The starting design was a nanobody (VHH) modelled against a DUF5678 domain-containing protein from Anaerolineae. Residues are numbered sequentially along each chain, not by an antibody convention.

Target: MDEIPDSPPSTDLSPYLNRWIAIVRGRVVGVGLTAEQAERAAKRVRPKEKASVAFVDGAGKVVEKGQ

Starting design: QVQLQESGGGLVQAGGSLRLSCAGSGRTFLINQMAWFRQAPGKEREFVSSIRLDDGKTVYRDSVKGRFTIARDNAANAVYLQMNSLKPEDTAVYYCAARLFLTGKIYWGQGTQVTVSS

Predicted structure:
Amino acid sequence: MDEIPDSPPSTDLSPYLNRWIAIVRGRVVGVGLTAEQAERAAKRVRPKEKASVAFVDGAGKVVEKGQ
Amino acid sequence: QVQLQESGGGLVQAGGSLRLSCAGSGRTFLINQMAWFRQAPGKEREFVSSIRLDDGKTVYRDSVKGRFTIARDNAANAVYLQMNSLKPEDTAVYYCAARLFLTGKIYWGQGTQVTVSS
Repeated sequence: MDEIPDSPPSTDLSPYLNRWIAIVRGRVVGVGLTAEQAERAAKRVRPKEKASVAFVDGAGKVVEKGQ
Repeated sequence: QVQLQESGGGLVQAGGSLRLSCAGSGRTFLINQMAWFRQAPGKEREFVSSIRLDDGKTVYRDSVKGRFTIARDNAANAVYLQMNSLKPEDTAVYYCAARLFLTGKIYWGQGTQVTVSS
């Protein structure tokens, strides 16, 4: 009833535990040991886009840094 | 947590047009897909259109193809539904939905009424 057709696959965060991730349009495009490192990694891939950064804890939970 | 707010509904004559907007707030950076659903009185809520935010791929219910267009404004964290050539059978409450990329959880707006008179 409440499923959206053609949904993208859920993202597996197991490669990112205890790391910062940078997200553009719902996709992880950067990763690093610090928020700055994740942002720089994202900038190399998507130089014209602004990424949001968040930390992935050891349980795979996204802990928002805020902006 | 994501909150969604629709706007742009109203009363329009058959053959007319409306543009619906949906604005997101909260943890919107987690959204990977947005969609429109609608519900007419006494009927189940039905899918209208969706857009994948990563690649922009769109899907439409067959009965609205060629008449409705879904689009995202990346700068505004908003999604739109342009509805042209409206018919009385399009009368419904239209709901915005957003899907989060980790859990697949779907958040819903409050709905906006669209009424198409013959």

The target's N-terminal loop lay across the binder, with its I4 against binder Q33, A35, F37 and I106. Target D2 formed a salt bridge with binder R45, and target D6 with binder R52 and K57. The binder's CDR2 met the target around R25 and R27, while CDR1 and CDR3 reached its strands. All structures and binding effects here were computed, and only experiments could confirm them.

## Mutant 1: L102F

Binder L102, in CDR3, touched target L13. Changing it to phenylalanine was predicted to be helpful, and this mutant became the working design. F102 kept L13 and reached target V62, while binder F101 also met L13. The larger ring probably covered more of this hydrophobic surface.

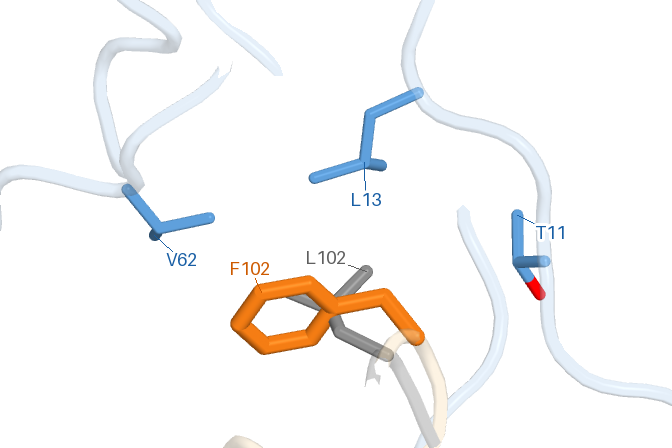
L102F beside target T11, L13 and V62, with the old side chain gray, the new one orange and target residues blue. In every panel, a dashed line is a polar contact in that particular model; the text counts only contacts that most of the models share.

## Mutant 2: F101L

Neighboring binder F101 lay against target T11, L13, I23, G26 and V28, and shared a backbone hydrogen bond with T11. With leucine here, the modelled interaction got stronger, so the working design now carried both mutations. L101 kept only the hydrogen bond, but binder F102 now had wider contacts, and binder D54 gained a backbone bond to target R25. Removing one of two adjacent rings may have let the other settle.

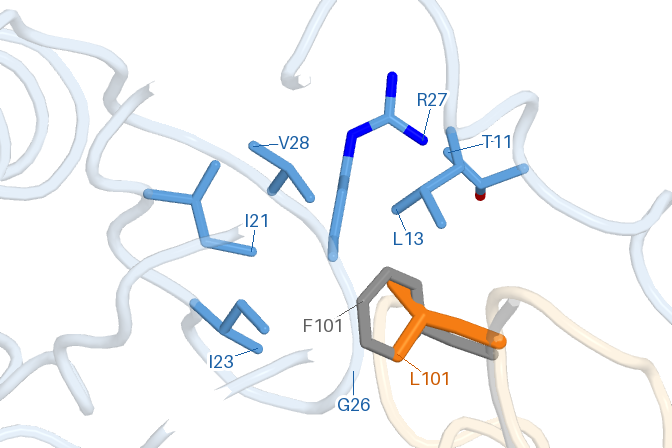
F101L with target T11, I23, G26 and V28.

## Mutant 3: F102Y

In the working design, binder F102 nestled among target T11, L13, Y16, I21, V28 and V62. Tyrosine adds a hydroxyl to that ring, and the mutant was predicted to bind far more weakly. Y102 hydrogen-bonded to the backbone of V62 but touched only L13 and V62. The polar group probably kept the ring from seating in the hydrophobic patch.

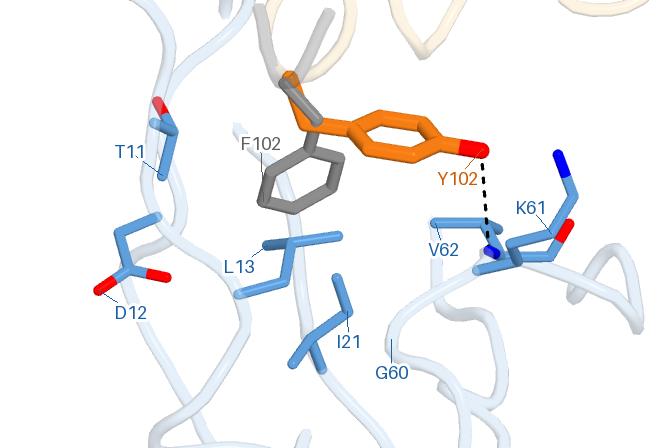
F102Y with target T11, L13, I21 and V62.

## Mutant 4: F102L

This mutation returned leucine to the same patch, now with binder L101 alongside. The calculation strongly disfavored it. L102 reached target T11, L13 and Y16 but not I21, V28 or V62, suggesting that it was too small to span the site.

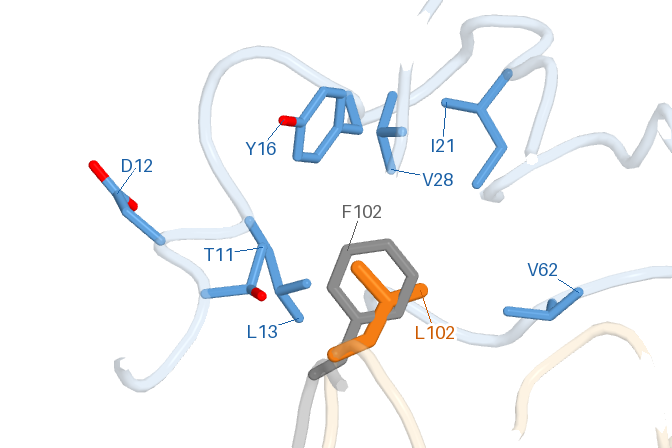
F102L with target L13, Y16, I21, V28 and V62.

## Mutant 5: L101Q

Binder L101 was held by its backbone bond to target T11. Glutamine in its place was predicted to be very harmful. Q101 touched target G26, but the T11 bond disappeared, as did binder L53's contacts with target R25. A polar amide may have been a poor fit at the edge of the hydrophobic patch.

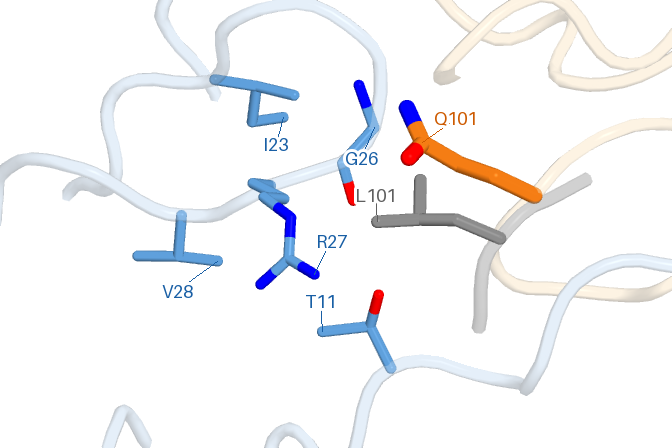
L101Q with target T11, I23 and G26.

## Mutant 6: N32R

Binder N32, in CDR1, rested against target G26. When it became arginine, the modelled interaction got weaker. R32 added contact with target P8 and a hydrogen bond to the backbone of P9, but binder R99 lost its bonds to target P8 and S10. The two arginines probably competed for one stretch of loop.

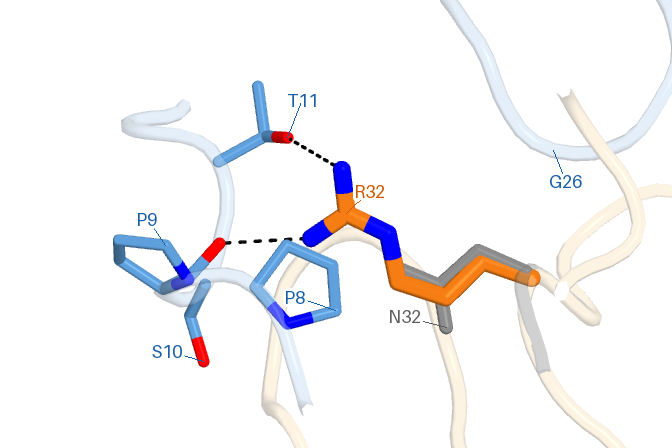
N32R with target P8, P9, S10 and G26.

## Mutant 7: L101I

Isoleucine, an isomer of leucine, replaced binder L101, the backbone partner of target T11. The mutation was predicted to be harmless but no improvement, and the working design kept leucine. I101 preserved the bond and touched target T11, G26 and R27. Either medium-sized aliphatic side chain seemed to suit, and the extra contacts brought no evident benefit.

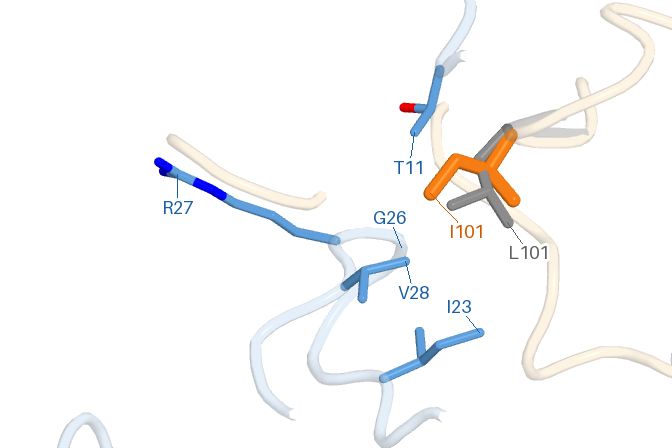
L101I with target T11, G26 and R27.

## Mutant 8: Q33R

Binder Q33 touched target I4 and S7, hydrogen-bonding to S7 and the backbone of P5. Arginine here was disfavored by the calculation. R33 bonded to the backbones of P5 and D6 but let go of S7, and binder R99 lost its bond to target S10. The longer, charged side chain may have disturbed this polar network.

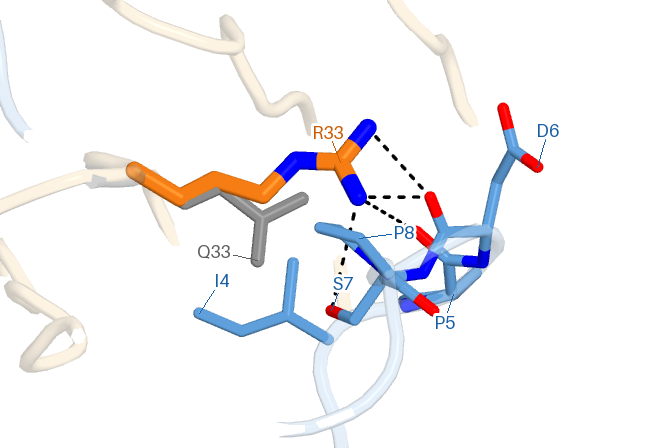
Q33R with target I4, P5, D6 and S7.

## Mutant 9: L53I

Binder L53, in CDR2, leaned on target R25 and hydrogen-bonded to it through its own backbone. The isoleucine mutant was predicted to bind more weakly. I53 still touched R25, but the hydrogen bond was gone, and binder R52 left target P8. Branching next to the backbone may have shifted the loop.

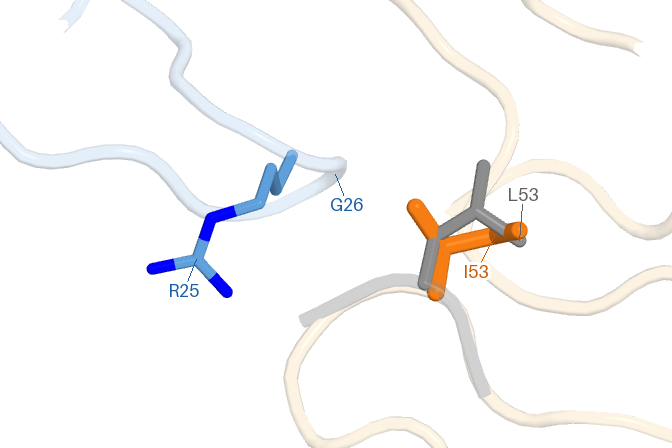
L53I with target R25 and G26.

## Mutant 10: D54W

Binder D54 formed a salt bridge with target R27 and backbone hydrogen bonds with target R25. With tryptophan, the modelled interaction got much weaker. W54 merely touched R25, and the binder shifted, pulling its F29 off target I23 and S52. Losing the negative charge and adding bulk could both have contributed.

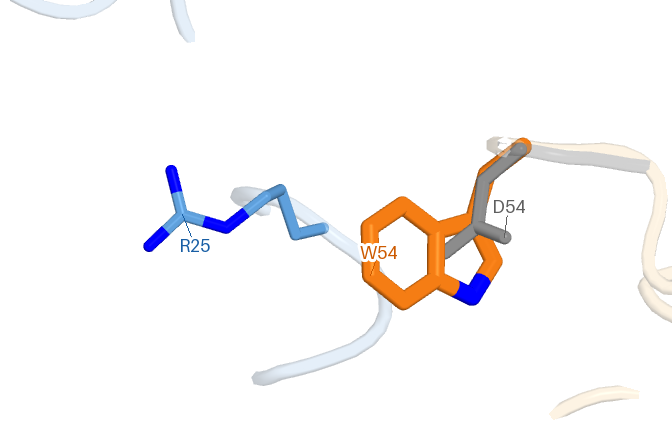
D54W beside target R25, with the old binder laid onto the new pose.

## Mutant 11: R99Y

Binder R99, in CDR3, touched target S7 and hydrogen-bonded to S10 and the backbone of P8. Swapping it for tyrosine was predicted to do major harm. Y99 lay against target I4 and S7 without either bond, and new salt bridges from binder D54 did not compensate. Arginine's reach and hydrogen-bond donors probably helped hold the target's loop.

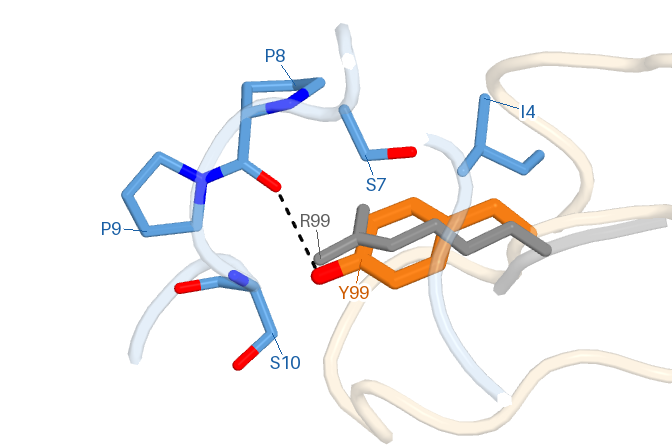
R99Y with target I4, S7, P8 and S10.

## Mutant 12: F29K

Binder F29, in CDR1, covered target I23, S52, A54, V62 and E64. Lysine at this position was heavily disfavored by the calculation. The mutant could not be placed reliably, so its contacts offered no explanation. A flexible, charged chain was plausibly a poor substitute for a ring on this partly hydrophobic surface.

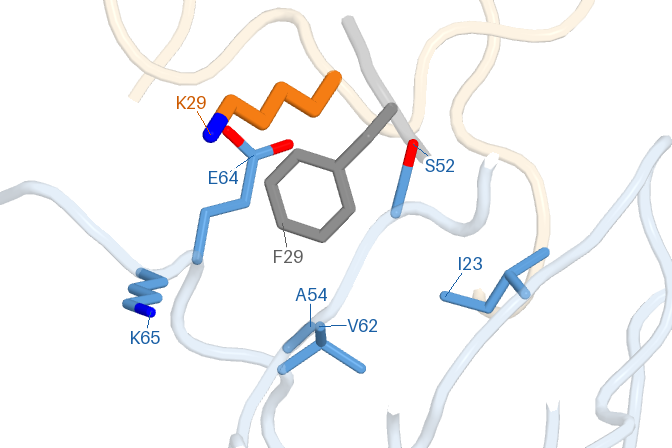
F29K with target I23, S52, A54, V62 and E64.

## Mutant 13: F29S

Serine next replaced binder F29 on those same target strands. This mutant was predicted to bind much more weakly. The binder shifted, and S29 kept only target S52, to which it hydrogen-bonded. As with lysine, the loss of broad nonpolar coverage was the likely cost.

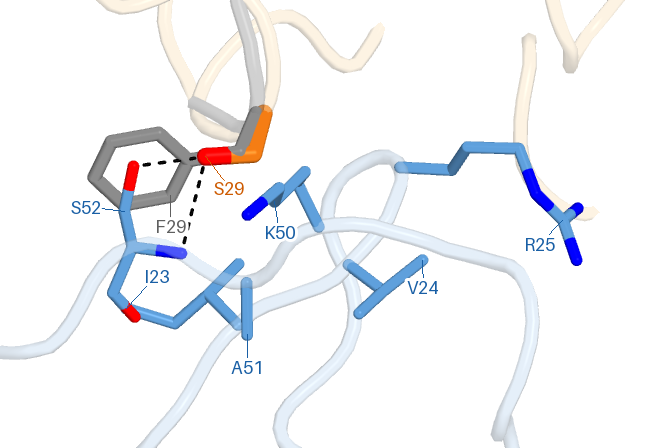
F29S near target I23 and S52, with the old binder laid onto the new pose.

## Mutant 14: F102W

Tryptophan put a larger ring system where binder F102 spanned the patch between target L13 and V28. The modelled interaction weakened sharply. Like tyrosine, W102 touched only target L13 and V62. It was probably too bulky to enter a site that leucine underfilled.

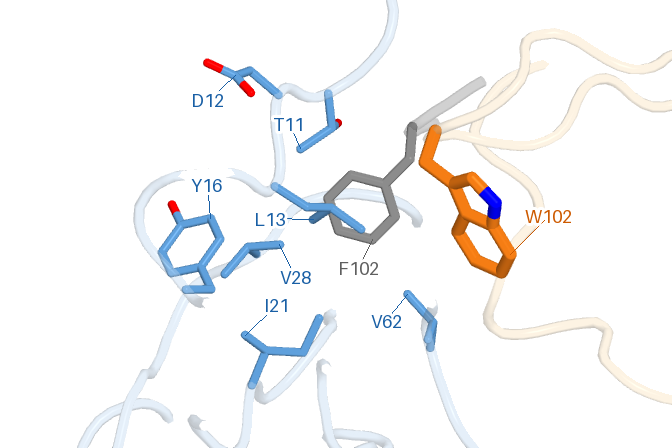
F102W with target L13, Y16, I21, V28 and V62.

## Mutant 15: L101P

Proline replaced binder L101, whose backbone paired with target T11. The mutation was predicted to be highly harmful. P101 retained that bond and touched target G26, while binder N32 lost G26 and binder D54 lost a backbone bond to target R25. These contacts did not clearly explain so large a penalty, though proline may have strained CDR3.

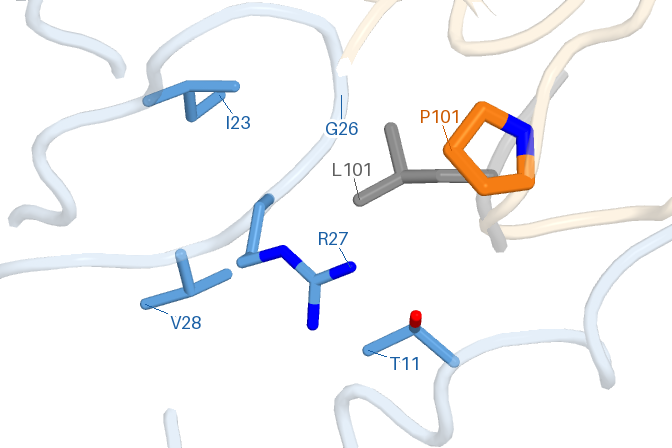
L101P with target T11, I23 and G26.

## Mutant 16: G104S

Binder G104, in CDR3, only grazed target S10. With serine there, the design was predicted to bind more weakly. S104 was just as peripheral, but binder F102 lost target Y16 and binder D54 lost a backbone bond to target R25. Glycine may have permitted a loop shape that serine resisted.

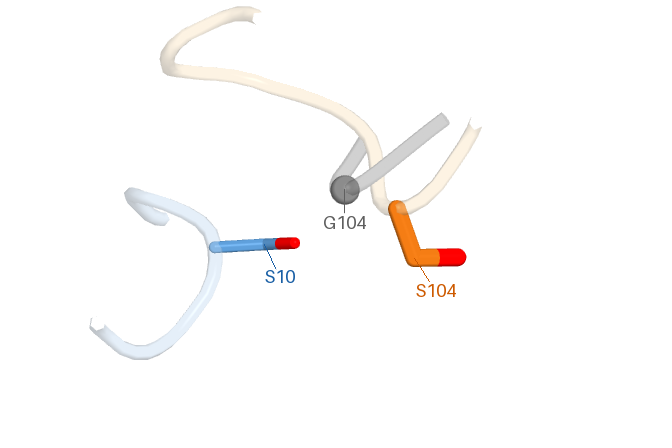
G104S beside target S10.

## The final design

The best design overall was mutant 2, carrying L102F and F101L. It was predicted to bind far more tightly than the start, with moderate confidence in the modelled interface.

Final design: QVQLQESGGGLVQAGGSLRLSCAGSGRTFLINQMAWFRQAPGKEREFVSSIRLDDGKTVYRDSVKGRFTIARDNAANAVYLQMNSLKPEDTAVYYCAARLLFTGKIYWGQGTQVTVSS

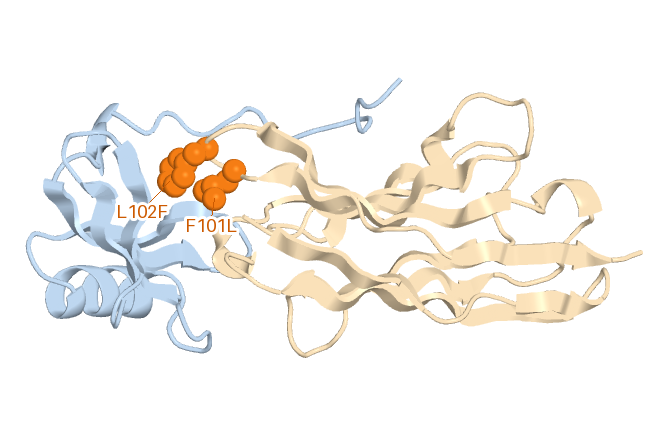
The final complex, with the target pale blue, the binder pale orange and the side chains that differ from the start as orange spheres.

## What this target wants

The predictions favored phenylalanine at binder positions 29 and 102, covering the target's surfaces around I23 and V62 and around L13, I21 and V28. Beside F102, they favored leucine or isoleucine at 101, with a backbone bond to target T11.

Among the variants tried, they preferred binder N32 against target G26, Q33 and R99 hydrogen-bonding to the N-terminal loop, L53 and acidic D54 against target R25 and R27, and glycine at 104. The salt bridges to target D2 and D6 remained but were never tested.

The calculations argued against lysine or serine at binder position 29, anything tried but phenylalanine at 102, and a ring or polar amide at 101. They also disfavored arginine at 32 or 33, isoleucine at 53, and the aromatics tried at 54 and 99. New hydrogen bonds repeatedly failed to make up for the contacts they displaced.